The starting design was a 115-residue nanobody directed at a DUF4259 domain-containing protein from Actinomycetes, and it sat across several target helices and an adjoining loop. All structures and outcomes described here were predicted by computation; none was measured.

Target sequence: MDKWNTGPFDNEEAAELLDDIKEGAVPLKELLPTKGHRYLESDHGALVVAMAHLAGGNLPEGISDDQVAELQTPEAKDLLRQSLEAVLADGTVSGLYTEWQQEGEAKLHEWKAKSHIDLA

Starting design: QLQLVESGGGLVQAGGSMRLSCAASRNVFGARRGWHRQAPGKQRELVAKIFFRKTDYADSVKGRFTISRDNTKNTVYLQMNSLKVEDTAVYYCAAYTFKDAQLYWGQGTQVTVSS

Here is the predicted structure of the unmutated complex.
Amino acid sequence: MDKWNTGPFDNEEAAELLDDIKEGAVPLKELLPTKGHRYLESDHGALVVAMAHLAGGNLPEGISDDQVAELQTPEAKDLLRQSLEAVLADGTVSGLYTEWQQEGEAKLHEWKAKSHIDLA
Amino acid sequence: QLQLVESGGGLVQAGGSMRLSCAASRNVFGARRGWHRQAPGKQRELVAKIFFRKTDYADSVKGRFTISRDNTKNTVYLQMNSLKVEDTAVYYCAAYTFKDAQLYWGQGTQVTVSS
Repeated sequence: MDKWNTGPFDNEEAAELLDDIKEGAVPLKELLPTKGHRYLESDHGALVVAMAHLAGGNLPEGISDDQVAELQTPEAKDLLRQSLEAVLADGTVSGLYTEWQQEGEAKLHEWKAKSHIDLA
Repeated sequence: QLQLVESGGGLVQAGGSMRLSCAASRNVFGARRGWHRQAPGKQRELVAKIFFRKTDYADSVKGRFTISRDNTKNTVYLQMNSLKVEDTAVYYCAAYTFKDAQLYWGQGTQVTVSS
């Protein structure tokens, strides 16, 4: 997966999601894992990180709360909290974790720190 | 469970066209849908994928193949034009459902391109 920095929107999957949100209705609820999963592929993990930050109110330029309202419900935040925890846990449950770990421990730690967010 | 059923395969002359269909057994609007193929003695490879309005293609099929979806029928299509003998393969449709974090496959349909 193409990425250019360690931030929650610094990858091609997140950038494409933001473009889709800006251009029209995206059924964002359909992107949320609804149960404990054994493994998240790196592309899906990148979407989980991006959606968690949108749910937490970290809105990039051109994105409004109305466009991401589906992610800001208590139910969506519960699902995102669980999925984000898995994405940041280790490489046995997260392909994205493995990709960052292969870039080195300094990059892994930076990515984990920028990706973590408390969802109320 | 999600079931995927391909149709539209068969025999076609080189330079010809063919359209594959893949019907899903339920609504999967948020799913990433795609087509893969496997030629004899080769590994299965991605041909095309679609997610909302974004499409992506293998280099070997760009400009010749088009993926599209009809959400009212839970169906994706692969329009294949300017077919070549090397396009001969079993074509599989796929759906990745984000809610399940799971990839589902169809049974496959044979496409044979004769010279």

Residues are numbered sequentially along each chain, not by an antibody scheme. In CDR1, Arg32 formed salt bridges with target Glu13 and Asp43. In CDR2, Phe51 and Phe52 covered the target's hydrophobic Val26, Pro27 and Leu31. In CDR3, Tyr96 and Phe98 met at target His44, while Lys99 engaged target Glu30 and Thr34. Each design was compared with the parent sequence, the best one up to that point.

## Leu103 to Trp

Checked in silico, Leu103 to Trp looked like an upgrade. The CDR3 leucine had no stable partner, whereas tryptophan, with its indole NH, hydrogen-bonded to target Glu41. The mutation was carried forward.

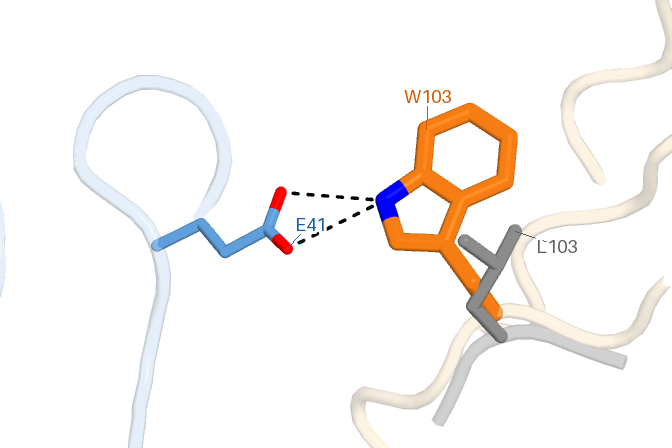
Leu103 to Trp beside target Glu41, with the old side chain gray, the new one orange and target residues blue. Each close-up shows one of several predicted models, with close polar atoms joined by dashes; only those that persist from model to model count as bonds in the text.

## Gly30 to Lys

The predicted effect of Gly30 to Lys on binding was detrimental. Where the CDR1 glycine had only grazed the surface, lysine formed salt bridges with target Glu16 and Asp20. However, the nanobody shifted, separating its Arg32 from target Glu13 and its Phe51 from target Leu31, which probably outweighed the gain.

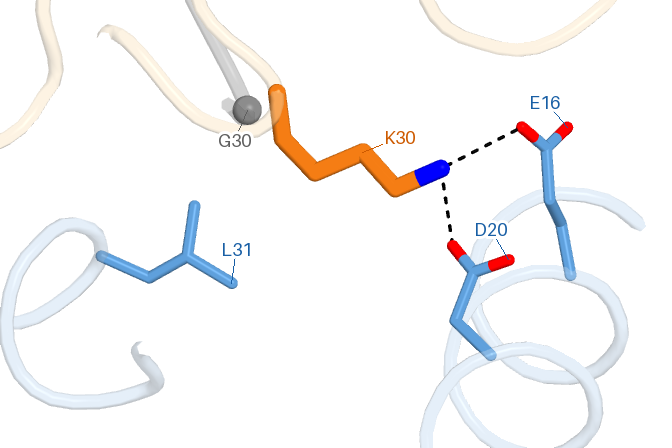
Gly30 to Lys near target Glu16, Asp20 and Leu31, with the old binder overlaid on the new pose.

## Lys99 to His and Ala101 to Asn

Lys99 to His and Ala101 to Asn, placed in the parent sequence, shifted predicted binding unfavorably. In CDR3, histidine still reached target Thr34 but lacked lysine's salt bridge to Glu30, while asparagine rested on target His37. The pose also moved, and neither mutation could be blamed alone.

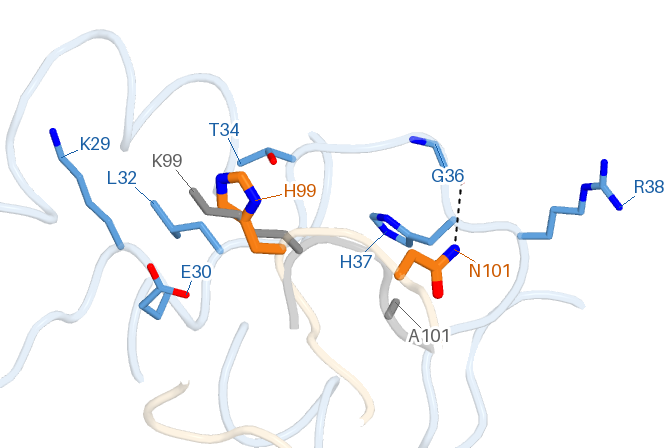
Lys99 to His and Ala101 to Asn near target Glu30, Thr34 and His37.

## Ala101 to Met

Modelled alone, Ala101 to Met looked like a downgrade. Alanine had skimmed the target loop, and methionine reached its Pro33 and Leu40. Binder Lys99 lost a hydrogen bond to target Thr34, and binder Lys54 left target Asp20, suggesting that the long side chain fitted at a cost elsewhere.

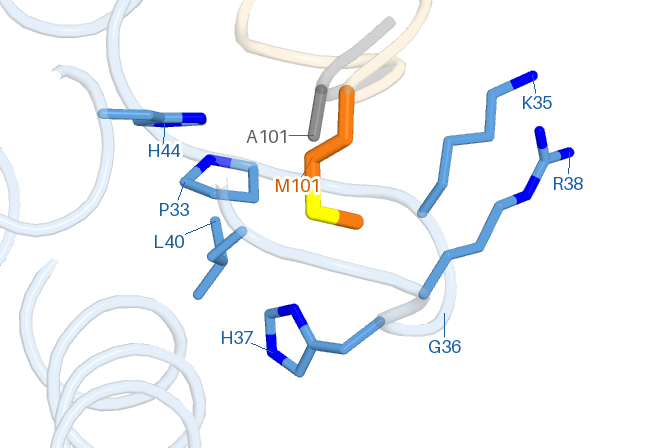
Ala101 to Met near target Pro33 and Leu40.

## Arg32 to Lys

The computed effect of Arg32 to Lys on binding was detrimental. Arginine had bridged target Glu13 and Asp43, but lysine held only Asp43. A broad guanidinium group probably spanned the two carboxylates better than a single amine could.

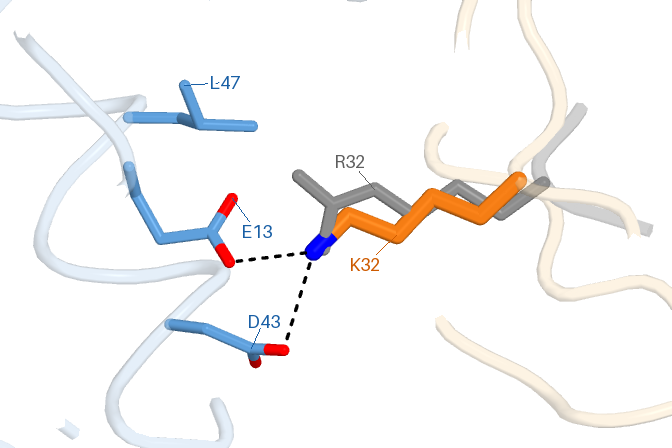
Arg32 to Lys with target Glu13, Asp43 and Leu47.

## Phe52 to Leu and Ala101 to Val

Introduced together, Phe52 to Leu and Ala101 to Val shifted predicted binding favorably. Leucine kept the ring's contacts with target Val26 and Pro27 and added Asp20. Valine settled against target Pro33, Arg38 and Leu40, and its CDR3 neighbors gained hydrogen bonds, Lys99 to target Lys35 and both Asp100 and Gln102 to target Arg38. Both mutations were kept, although their contributions could not be separated.

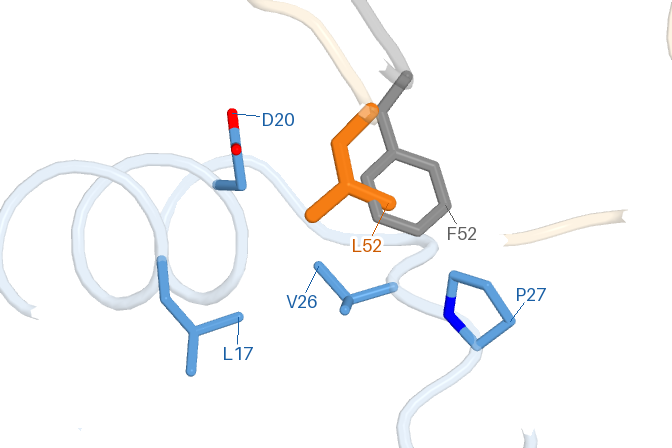
Phe52 to Leu among target Leu17, Asp20, Val26 and Pro27.

## Tyr96 to Met and Phe98 to Ile

In silico, Tyr96 to Met with Phe98 to Ile looked like a severe downgrade. The two rings had together covered target Leu31, His44 and Leu47. The new design could not be placed reliably on the target, so its contacts offered no explanation.

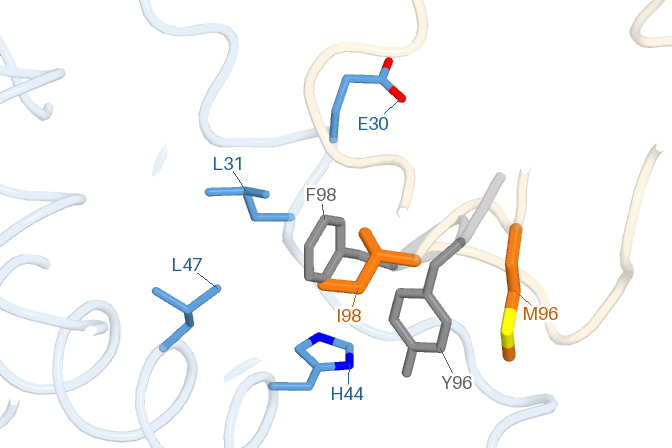
Tyr96 to Met and Phe98 to Ile with target Leu31, His44 and Leu47.

## Phe98 to Val

The predicted effect of Phe98 to Val on binding was strongly detrimental. Valine retained target His44 but lost Leu31 and Leu47, and binder Leu52 came away from target Val26 and Pro27. The side chain was probably too short to fill this hydrophobic site.

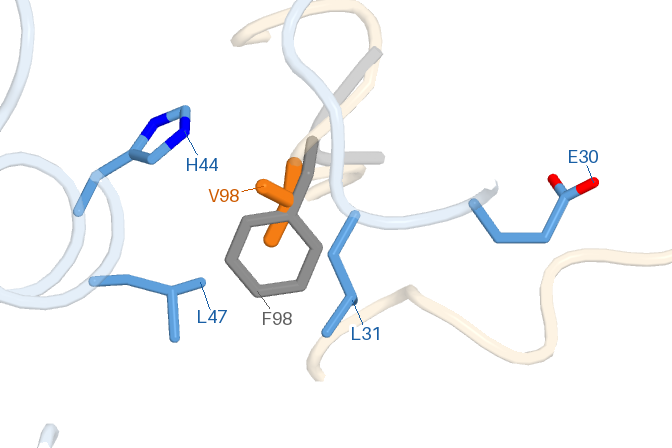
Phe98 to Val with target Leu31, His44 and Leu47.

## Phe51 to Arg

Phe51 to Arg, placed in the parent sequence, shifted modelled binding unfavorably. It exchanged packing against target Leu31 and Leu47 for salt bridges to Glu13, Glu16 and Asp20. Charged groups must shed water to pair, and these pairs apparently did not repay the lost hydrophobic contact.

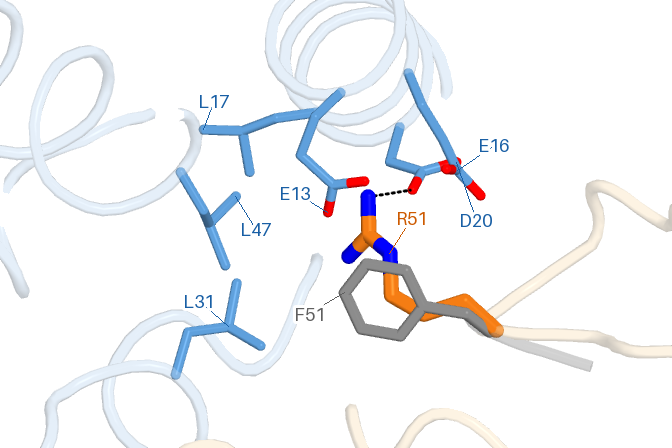
Phe51 to Arg with target Glu13, Glu16, Asp20, Leu31 and Leu47.

## Tyr96 to Phe

Checked computationally, Tyr96 to Phe looked like a downgrade. The ring still lay against target His44, but the hydrogen bond disappeared with the hydroxyl. CDR3 also lost bonds to target Lys35 and Arg38, so the hydroxyl may have helped position that loop.

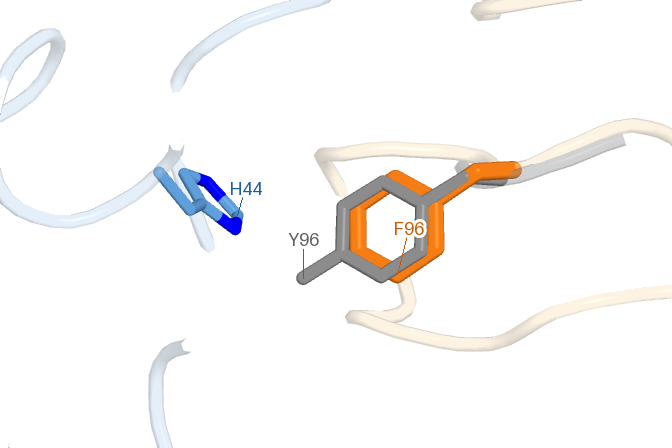
Tyr96 to Phe beside target His44.

## Phe98 to Met

The predicted effect of Phe98 to Met on binding was neutral. Methionine reached target Leu31, His44 and Leu47 just as the ring had, suggesting that hydrophobic reach mattered more than aromaticity. The parent sequence kept phenylalanine.

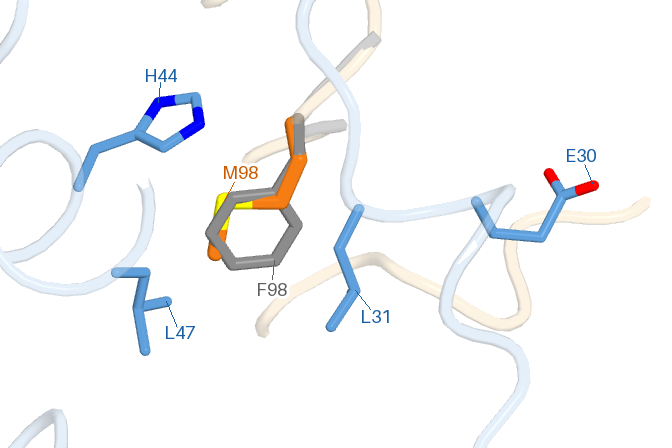
Phe98 to Met with target Leu31, His44 and Leu47.

## Phe29 to Glu and Val101 to Glu

Together, Phe29 to Glu and Val101 to Glu shifted computed binding unfavorably. In CDR1, Glu29 largely gave up the ring's contact with target Pro27. Binder Glu101 gained hydrogen bonds to target Lys35 and His37, but neighboring Asp100 lost its bond to target Arg38. Two added negative charges may have suited this acidic target poorly.

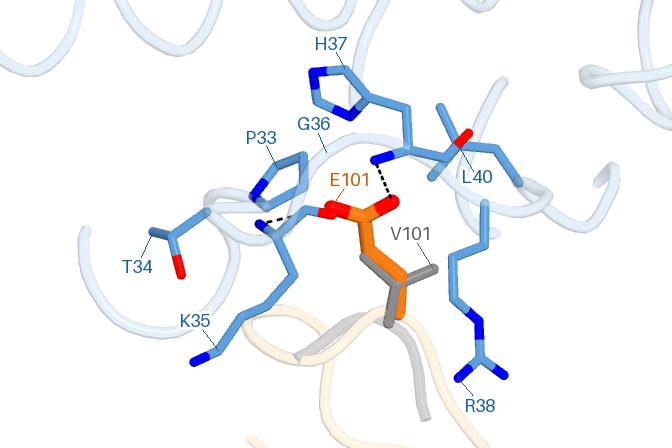
Val101 to Glu near target Lys35, His37 and Arg38.

## Val101 to Glu

Modelled alone, Val101 to Glu looked like a severe downgrade. Valine's packing against target Pro33, Arg38 and Leu40 vanished, the nanobody moved, and its Tyr96 lost the hydrogen bond to target His44. A carboxylate seemed ill suited to this partly nonpolar site, though why it fared less badly alongside binder Glu29 remained unclear.

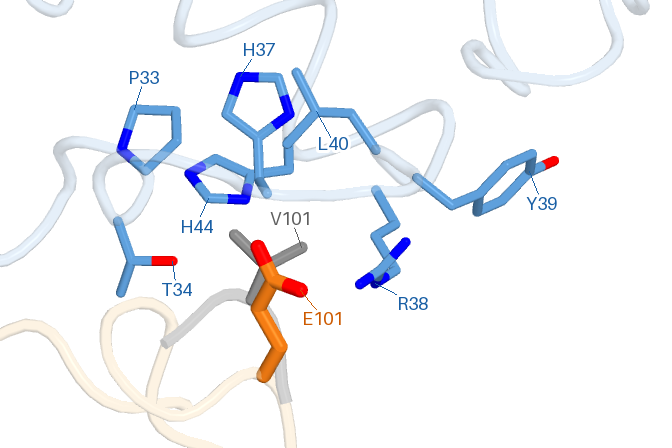
Val101 to Glu near target Pro33, Thr34, His37 and Leu40.

## Asp56 to His

The predicted effect of Asp56 to His on binding was favorable. The CDR2 aspartate had made no lasting contact, whereas histidine hydrogen-bonded to target Glu16, and binder Arg53 gained a bond to the backbone of target Asp20. Removing a negative charge beside an acidic helix probably helped too. The mutation joined the parent sequence.

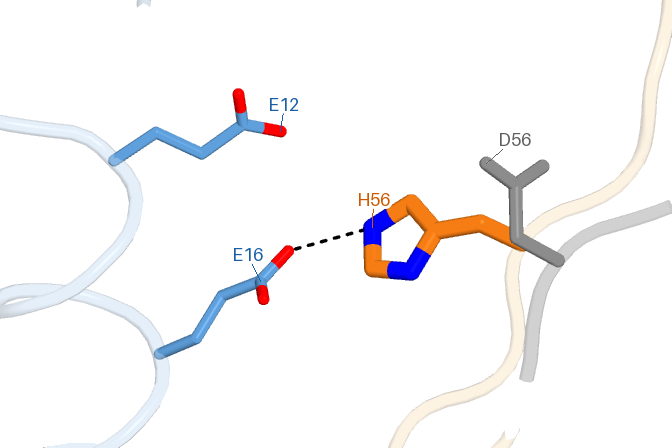
Asp56 to His beside target Glu12 and Glu16.

## His56 to Lys

His56 to Lys, placed in the parent sequence, left predicted binding about where it was. Salt bridges to target Glu12 and Glu16 replaced the hydrogen bond without evident benefit, suggesting that a donor in place of the acid was sufficient. Histidine stayed.

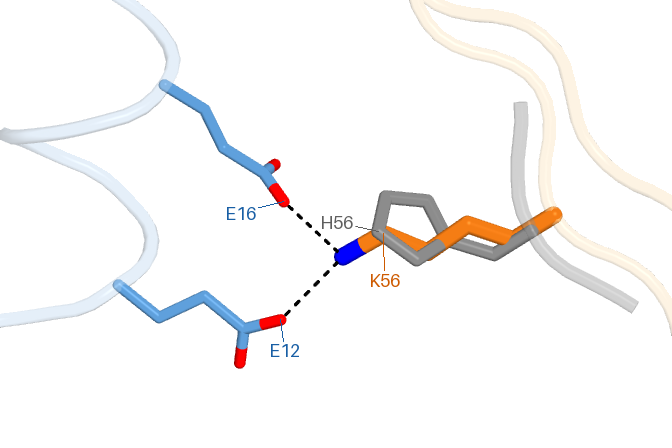
His56 to Lys beside target Glu12 and Glu16.

## Lys54 to Gly and Asp100 to Thr

In silico, Lys54 to Gly with Asp100 to Thr looked like a downgrade. Glycine forfeited the CDR2 lysine's salt bridges to target Asp20 and Glu23, while threonine in CDR3 lacked aspartate's backbone hydrogen bond to target Arg38. Either loss could have been responsible.

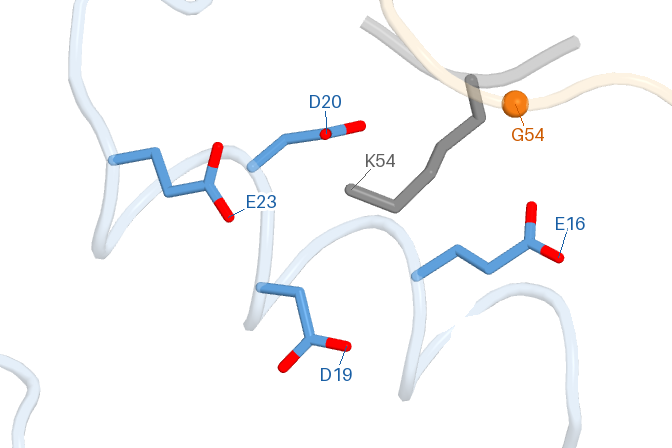
Lys54 to Gly near target Glu16, Asp20 and Glu23.

## Phe98 to Met in the His56 background

The computed effect of Phe98 to Met on binding was again neutral. This time methionine touched target Leu31 and His44 but missed Leu47, so that contact alone appeared dispensable. Phenylalanine was retained.

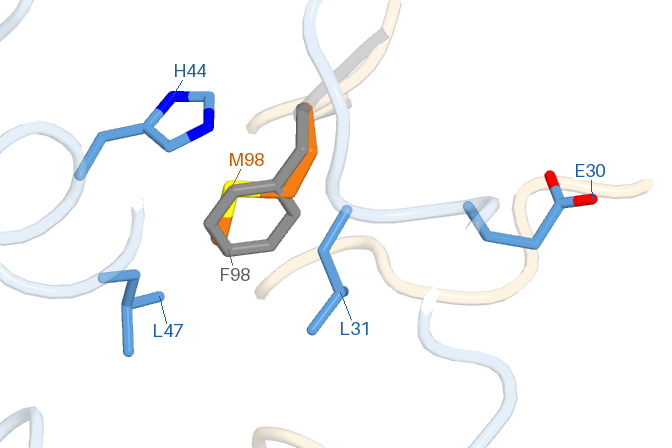
Phe98 to Met with target Leu31, His44 and Leu47.

## What the predictions favored

The best design of the series combined Phe52 to Leu, Asp56 to His, Ala101 to Val and Leu103 to Trp. It had a confidently modelled interface and was predicted to be far better than the start.

Final design: QLQLVESGGGLVQAGGSMRLSCAASRNVFGARRGWHRQAPGKQRELVAKIFLRKTHYADSVKGRFTISRDNTKNTVYLQMNSLKVEDTAVYYCAAYTFKDVQWYWGQGTQVTVSS

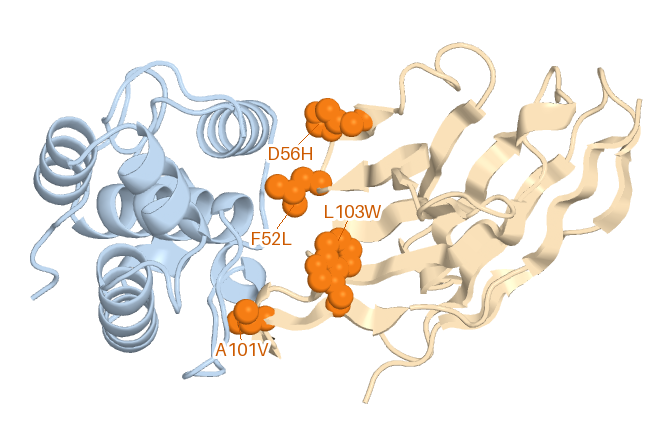
The final complex, with the target pale blue, the binder pale orange and side chains that differ from the start as orange spheres.

The predictions favored a hydrophobic center over target Leu31, His44 and Leu47, supplied by binder Phe51, Tyr96 with its hydroxyl, and phenylalanine or methionine at 98. On either side, binder Leu52 and Val101 were favored as a pair. The target's acidic residues were best met by cations and hydrogen-bond donors: Arg32, histidine or lysine at 56, Trp103 and, on evidence from paired mutations only, Lys54 and Lys99.

The predictions disfavored a short side chain at binder position 98, methionine or glutamate at 101, and aspartate at 56. They also disfavored new salt bridges from positions 30 and 51, which came at the expense of established hydrophobic packing.